Q: The target is a NUDIX hydrolase from Micrococcales: MDVSFKAVLFDDAGRVLLGTNPRDEWELLGGRADPEDSGPADTITRELVEEAGVPIRVGHLIDIWYYDIPHEGRVAVASYLAHFIGPATLQASHEHSRLAFFSIDELDGLRMPSQYATTIRAAATYLHDRQQKGIQ

The starting binder is a nanobody: EVQLVESGGRLVRTGGSLRLSCAASGSLSGFNYVGWFRQAPGKEREVVALIVIGSGTTWHADFVKGRFTISRDNAKNTVYLQMNSLKPEDTAVYYCAAISNPGEKDYWGQGTQVTVSS

Folding the sequences together gives this model.
């Protein structure tokens, strides 16, 4: 079973970065490991530079879930909270036809698997809890 | 643990070229990135260019694309920044940095001054 490693990235306004896939659905950015990757952080780092032209620091694992993709099989999706190293500024590098930031309130209107919205809300809660406690 | 020592910063004229070097003492294999940041007086430090250690994939900030090129020589454990078509706004202290996985320390060089005169 394949594992896809995803990044949950928020801009300064608390909006999450998503991209469209070939099925015209929104998803978190990331991908599968390559042989040269030494762990999930390396995979996510490489994928984000390749897909969106953004350098990031990978943080805590938020969740893992099984995504059963019709005619493609089951993929484990492992999502990590991540942070931009510089400005949250996209540079086009296109594995996705569109990249955009969405507020959390917009997620229910998007064409995407509902578990991504669950993951994103969990990441936002984790981040708010750390900020409330002064943990950075 | 790694020590990073930058060299090559100097005064150059607008339109000129300069190559910065960052010699690393110790292994870079435990880090996510190695690369260059800069800080102009009164401004926040900003990322200029990075190499993803595992894959070797390079990234350059928009404000330097087409003008600066990051590279490394693994045999010499050295990272370079080739800077072409320099502008006065490129004037800054340039820092080499090794960026760690979460929960581990980042390492920074002492910096090398680049000054671009009009």
């Amino acid at each position: 079973m394949d594992v896809s490693f995803k990044a949950v990235l928020f801009d300064d306004a608390g909006r999450v970065l998503l991209g469209t896939n070939p099925r015209d659905e929104w998803e978190l950015l990331g991908g599968r490991a390559d042989p040269e990757d030494s762990g999930p952080a390396d995979t996510i780092t490489r994928e984000l530079v390749e897909e969106a032209g953004v350098p990031i620091r990978v943080g805590h694992l938020i969740d893992i879930w099984y995504y059963d993709i019709p005619h493609e099989g089951r993929v484990a999706v492992a999502s990590y909270l991540a942070h931009f190293i510089g400005p949250a500024t996209l540079q086009a590098s296109h594995e996705h036809s569109r990249l955009a930031f969405f507020s959390i309130d917009e997620l229910d209107g998007l064409r995407m698997p509902s578990q991504y919205a669950t993951t994103i809300r969990a990441a936002a809660t984790y981040l708010h809890d750390r900020q409330q406690k002064g943990i950075q | 643990e790694v020590q990073l020592v930058e060299s090559g910063g100097r005064l150059v004229r607008t339109g000129g070229s300069l190559r910065l070097s960052c010699a690393a003492s110790g292994s870079l294999s435990g880090f996510n990135y190695v690369g260059w940041f800069r800080q102009a007086p009164g401004k926040e430090r900003e990322v200029v260019a990075l190499i993803v250690i595992g894959s070797g994939t390079t990234w350059h900030a928009d404000f330097v694309k087409g003008r600066f090129t990051i590279s490394r020589d693994n045999a010499k454990n050295t990272v370079y920044l080739q800077m072409n078509s320099l502008k006065p706004e490129d004037t800054a202290v340039y820092y080499c940095a090794a960026i760690s996985n979460p929960g581990e320390k980042d390492y920074w060089g002492q910096g090398t001054q680049v000054t671009v005169s009009s």

Where do they meet?

A: The site spans a target helix carrying Ala41, Asp42, Thr45, Arg46, Val49 and Glu50, the loop and strand from Gly53 to Val58, and nearby Ile85 and Gln91. The nanobody uses all three CDR loops and part of its framework. Numbering is sequential along each chain, with no antibody scheme. All structures and binding effects here are predictions, so they may be mistaken.

Q: The first round is V52K in CDR2, where the binder's Val52 rests against the target's Thr45. What happens?

A: The swap is computed to be strongly unfavorable, and no reliable bound arrangement emerges. There are no new contacts to interpret, but a long, charged lysine probably fits poorly where valine meets the helix.

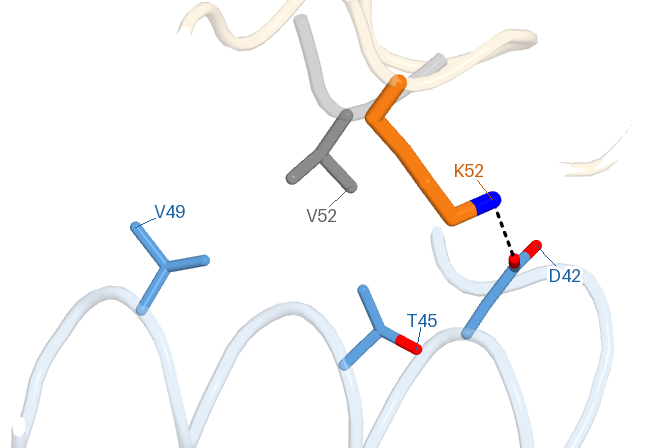
V52K beside the target's Asp42, Thr45 and Val49, with the old side chain gray, the new one orange and target residues blue. Throughout, dashed lines are the polar contacts of just the one model drawn; some don't hold up in repeat predictions, and the text doesn't count them.

Q: In CDR3, Ser100 hydrogen-bonds through its backbone to the target's Arg57. How does S100G fare?

A: It is more likely to bind, by the model, and becomes the running best. Gly100 only grazes Arg57, and the binder's Pro102 loses contact with the target's Gly59. The contacts don't explain the gain, though glycine may let the loop bend more comfortably.

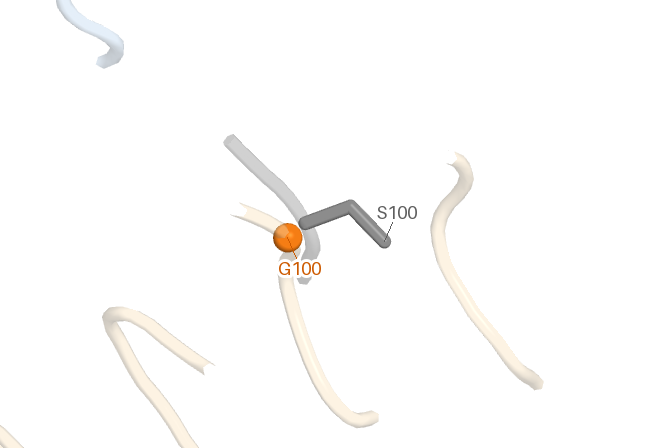
S100G, with no target residue near enough to be drawn.

Q: What about S55E in CDR2, where Ser55 lies against the target's Arg46?

A: It is computed to be about neutral, so serine stays. Glu55 forms a salt bridge with Arg46 but also approaches the target's Asp34, Glu36 and Glu50. Attraction and repulsion plausibly cancel.

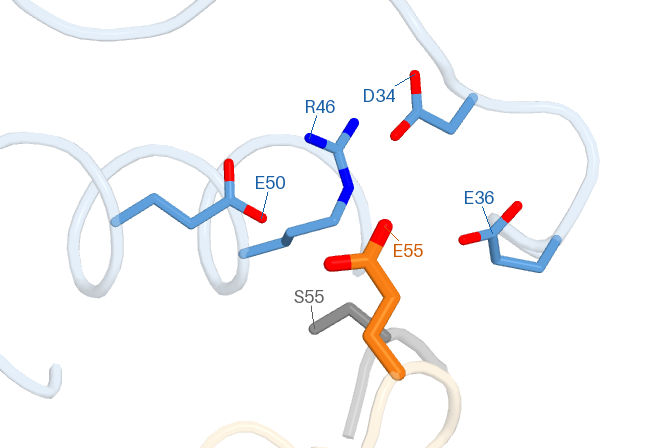
S55E among the target's Asp34, Glu36, Arg46 and Glu50.

Q: In the running best, Val52 touches the target's Thr45 and Arg46. What does V52S do?

A: The model makes this design less likely to bind. Ser52 and the backbone of Ser55 hydrogen-bond to the target's Asp42, while the binder's Asn32 loses its own bond there. The rearranged polar contacts apparently don't repay the loss of valine's nonpolar packing.

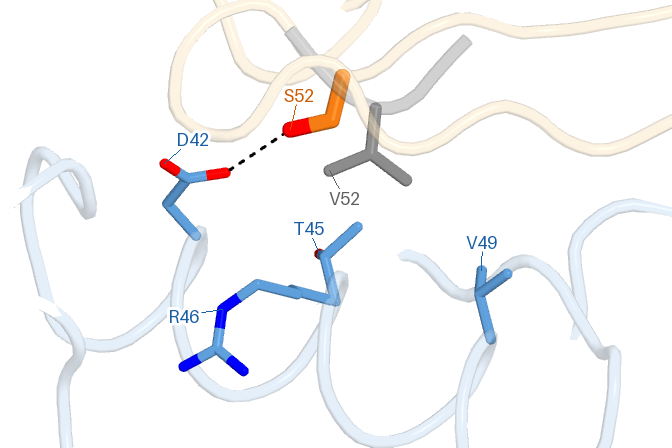
V52S with the target's Asp42, Thr45, Arg46 and Val49.

Q: Thr57 in CDR2 sits against the target's Val49. And T57N?

A: That swap is computed to be highly unfavorable. Asn57 merely brushes the target's Arg46 and Glu50, and the binder's Val52 and Trp59 lose contact with the target's Arg46 and Gly53, respectively. Threonine's methyl group probably suits Val49 better than a polar amide does.

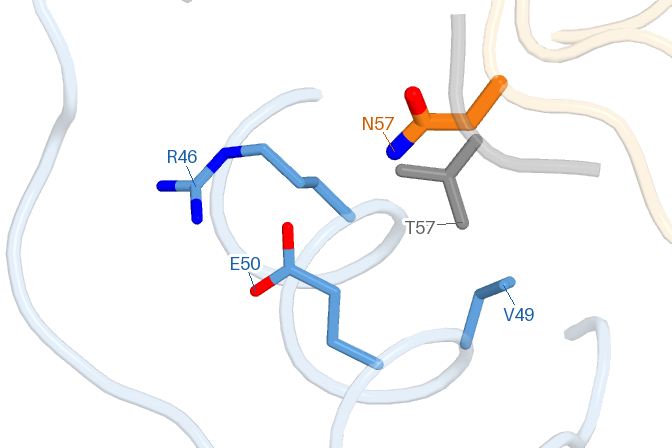
T57N near the target's Arg46, Val49 and Glu50.

Q: Asn101 in CDR3 just reaches the target's Ala41 and Asp42. How does N101V compare?

A: It is less likely to bind, by the model, so asparagine stays. Val101 settles against Ala41, and the binder's Pro102 regains the target's Gly59. These added contacts leave the decline unexplained.

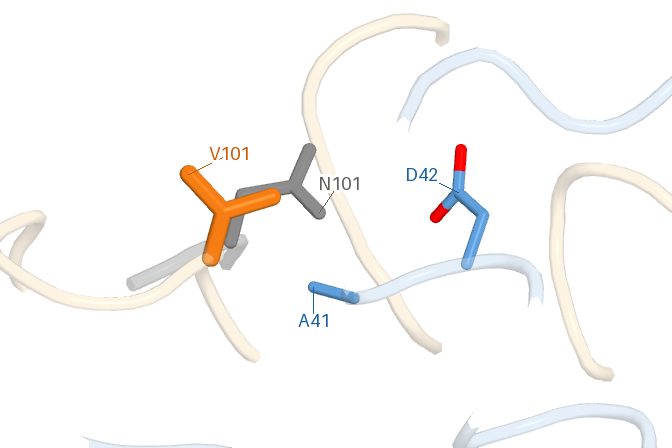
N101V beside the target's Ala41 and Asp42.

Q: Trp59 in CDR2 covers the target's Gly53 and Pro55 and hydrogen-bonds to the Gly53 backbone. What comes of W59F?

A: The change is computed to be unfavorable. Phe59 still covers both residues, but its ring has no NH to donate. The missing hydrogen bond is a likely cost, perhaps along with the smaller ring surface.

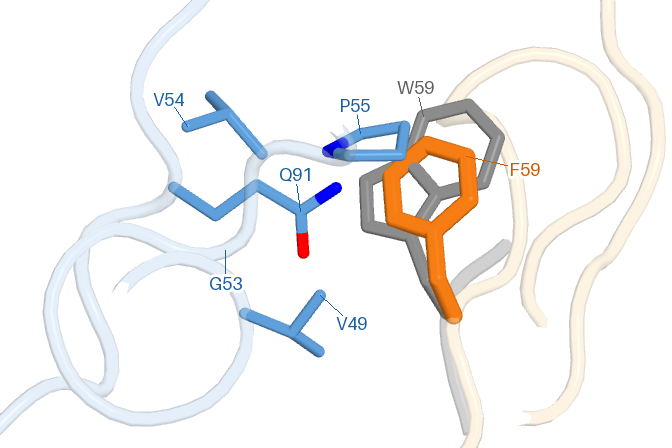
W59F with the target's Val49, Gly53, Val54, Pro55 and Gln91.

Q: In CDR1, Tyr33 contacts the target's Thr45, Pro55, Ile56 and Ile85, with a hydrogen bond to the Ile56 backbone. What about Y33R?

A: By the model, this variant is far less likely to bind, and it cannot be placed on the target with confidence. A flexible, charged arginine is presumably a poor substitute for a flat ring in these largely nonpolar surroundings.

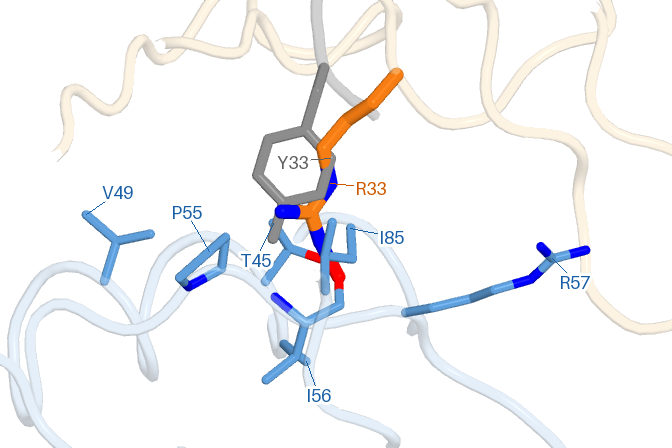
Y33R among the target's Thr45, Pro55, Ile56 and Ile85.

Q: W59M replaces the binder's tryptophan on the target's Gly53 and Pro55 with methionine. What is the result?

A: It is computed to be strongly unfavorable, with no dependable structure for the complex. Methionine is hydrophobic but has neither a ring nor a side-chain hydrogen-bond donor, which suggests that hydrophobicity alone is insufficient here.

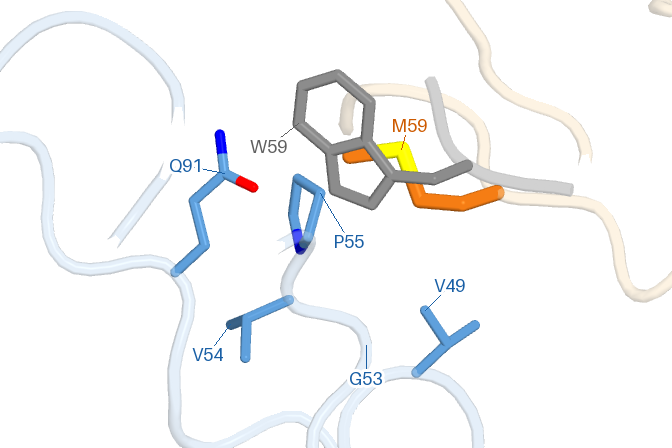
W59M near the target's Val49, Gly53 and Pro55.

Q: The binder's Gly54, in CDR2, makes only faint contact with the target's Glu36. How does G54V turn out?

A: This design is much more likely to bind, by the model, and becomes the running best, carrying S100G too. The new valine lies against the target's Asp42 and Arg46. It probably fills space that glycine leaves empty, since even charged residues have carbon stems that a nonpolar group can cover.

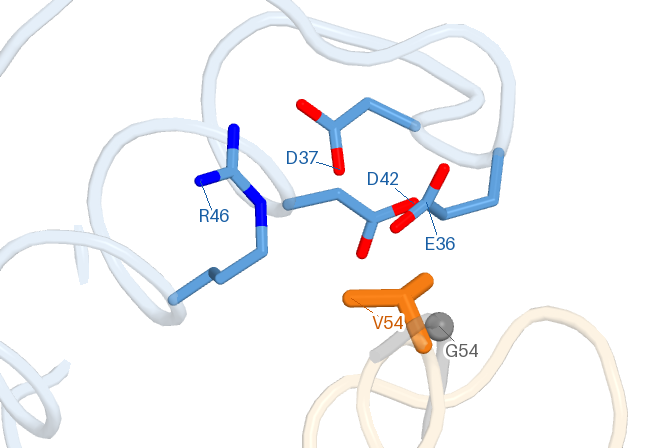
G54V with the target's Glu36, Asp37, Asp42 and Arg46.

Q: Asn32 in CDR1 hydrogen-bonds to the target's Asp42. What does N32L bring?

A: The swap is computed to be favorable and joins S100G and G54V in the running best. Leu32 gives up the bond and nestles against the target's Ala41 and Asp42. A surface hydrogen bond competes with water, so a well-fitting nonpolar side chain may be worth more.

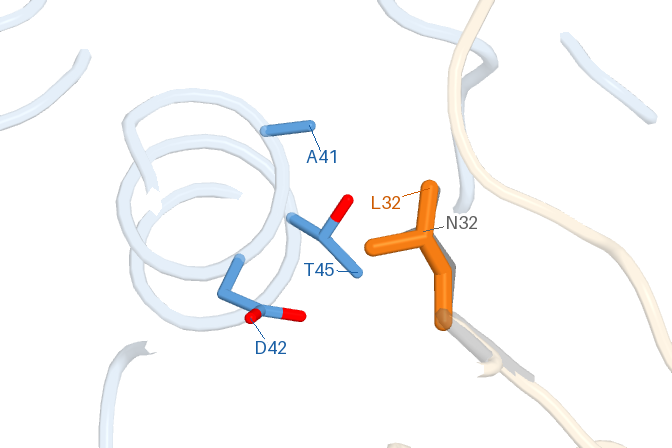
N32L beside the target's Ala41, Asp42 and Thr45.

Q: The binder's Trp59 still covers the target's Gly53 and Pro55 and bonds to the Gly53 backbone. How about W59I?

A: Binding is far less likely, by the model. Ile59 touches the target's Val49 and Pro55, and the binder's Thr57 gains contact with Val49, but both the packing and the bond at Gly53 disappear. Since phenylalanine costs less than methionine or isoleucine, a flat aromatic face seems to matter here.

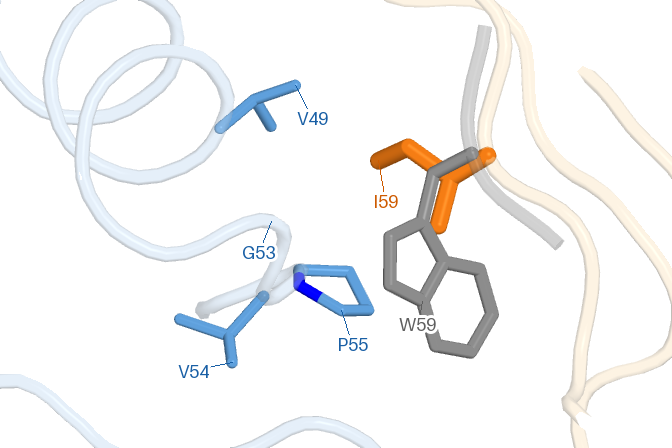
W59I with the target's Val49, Gly53, Val54 and Pro55.

Q: The binder's Val52 now meets the target's Thr45, Arg46 and Val49. What happens with V52T?

A: It is computed to be unfavorable. Thr52 only skims Thr45 and Val49. Threonine has nearly valine's shape, with a hydroxyl replacing one methyl, so this result, alongside serine and lysine, points to a preference for a compact nonpolar group.

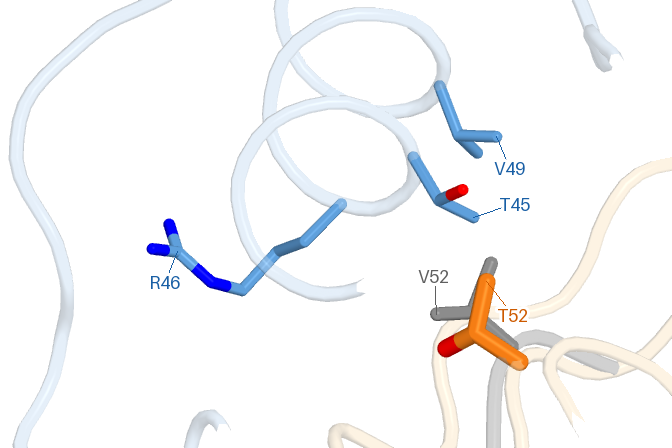
V52T beside the target's Thr45, Arg46 and Val49.

Q: Pro102 in CDR3 rests on the target's Ala41 and Val58. Where does P102Y land?

A: It is about as likely to bind, by the model, and proline stays. Tyr102 contacts the target's Arg57, Gly59 and His83, while the binder's Gly100 and Asn101 gain hydrogen bonds to the target's strand. However, the binder's Leu32 and Val47 lose the target's Asp42 and Ile85, respectively, so gains and losses may balance.

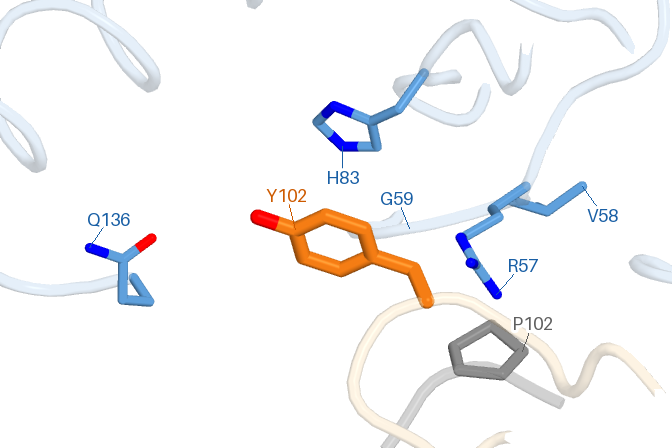
P102Y, with the old binder overlaid on the new pose, near the target's Arg57, Val58, Gly59 and His83.

Q: And L32F, where the binder's leucine lies against the target's Ala41 and Asp42?

A: Phenylalanine is computed to be unfavorable there. It touches the same residues, and some contacts appear elsewhere, but the binder's Val52 loses the target's Thr45 and its Pro102 loses Ala41. The bulkier ring may nudge neighboring loops out of place.

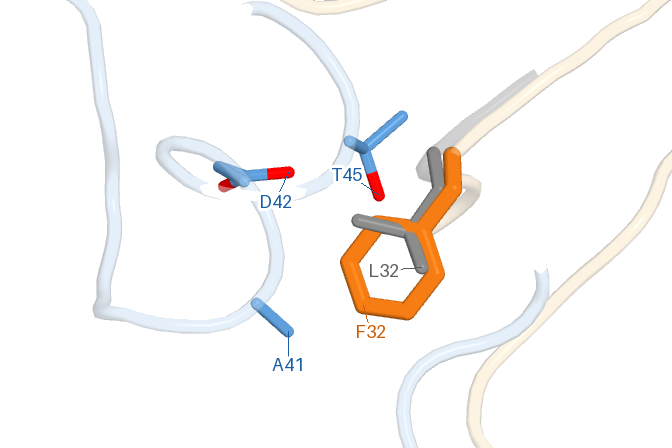
L32F with the target's Ala41, Asp42 and Thr45.

Q: The binder's Tyr33 sits among the target's Thr45, Pro55, Ile56 and Ile85, bonded to the Ile56 backbone. What does Y33W do?

A: It leaves the design much less likely to bind, by the model. Trp33 keeps the bond and most contacts, trading packing on Ile56 for the target's Val49, while the binder's Trp59 no longer lies against the target's Gly53. The larger ring may crowd the site, though the contacts don't fully explain so large a drop.

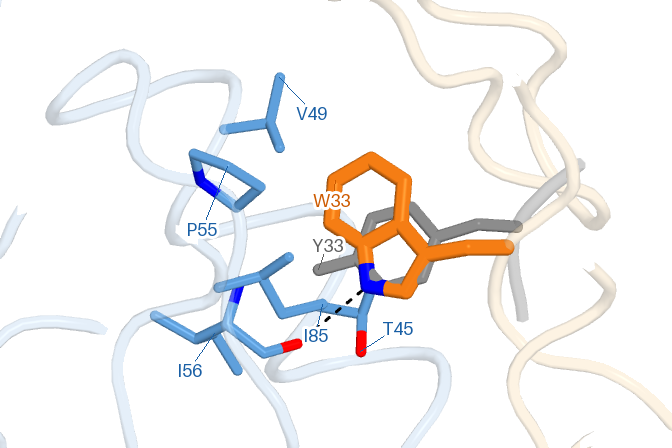
Y33W among the target's Thr45, Val49, Pro55, Ile56 and Ile85.

Q: P102I puts isoleucine where the binder's proline touches the target's Ala41 and Val58. How does this round go?

A: The effect is computed to be roughly neutral, so the running best stands. Ile102 meets the target's Arg57, Val58 and His83. As with tyrosine, CDR3 gains hydrogen bonds to the strand while contacts with the target's Asp42 and Ile85 are lost elsewhere, apparently an even trade.

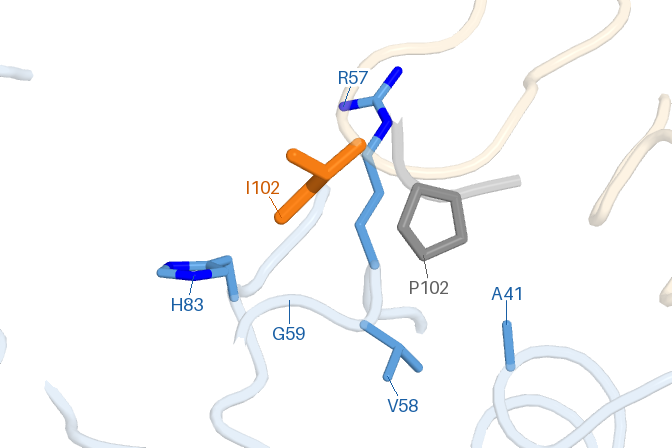
P102I near the target's Ala41, Arg57, Val58, Gly59 and His83.

Q: The binder's Thr57 now only grazes the target's Val49 and Glu50. What about T57L?

A: By the model, binding is about equally likely, and threonine is retained. Leu57 makes fuller contact with both residues for no clear gain. Given the asparagine result, this position probably needs some nonpolar surface but benefits little from more.

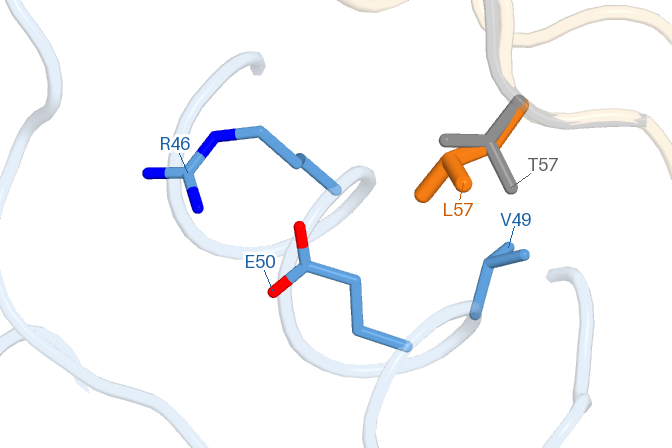
T57L beside the target's Arg46, Val49 and Glu50.

Q: Which design comes out best overall?

A: The one combining N32L, G54V and S100G. By the model, it is far more likely to bind than the start, and its interface is predicted with confidence. Its sequence is: EVQLVESGGRLVRTGGSLRLSCAASGSLSGFLYVGWFRQAPGKEREVVALIVIVSGTTWHADFVKGRFTISRDNAKNTVYLQMNSLKPEDTAVYYCAAIGNPGEKDYWGQGTQVTVSS

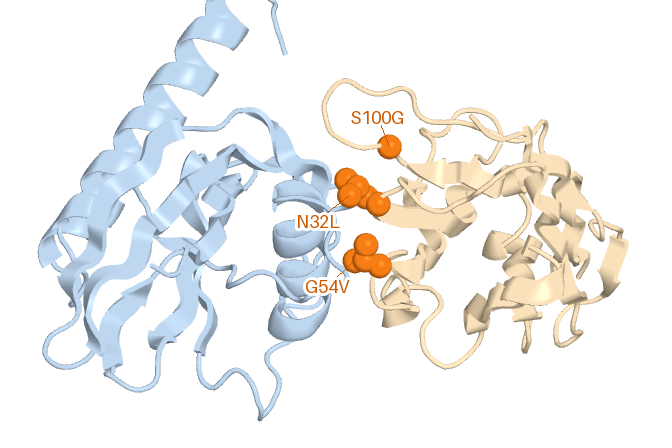
The whole final complex, with the target pale blue, the binder pale orange and side chains that differ from the start as orange spheres.

Q: What does this target want from a binder?

A: The predictions favor two aromatic anchors on the binder, Tyr33 and Trp59. Both lie against the target's Pro55, and they hydrogen-bond to its backbone at Ile56 and Gly53, respectively. Along the target's helix, modestly sized nonpolar side chains are preferred: leucine at binder position 32 and valine at 52 and 54. Binder position 57 accepts threonine or leucine.

In CDR3, glycine is favored over serine at 100 and asparagine over valine at 101, while 102 tolerates proline, tyrosine or isoleucine. The modelled interface also has the binder's Phe37 and Val47 on the target's Ile85, its Asp62 and Lys65 bonded to the target's Gln91, and its Asp106 paired with the target's Arg57, though no swap tests these.

The predictions argue against polar or charged groups at binder position 52, asparagine at 57, larger rings at 32 or 33, and the loss of either aromatic anchor. Extra contacts alone promise little: a salt bridge to the target's Arg46, amid its acidic neighbors, brings no predicted gain.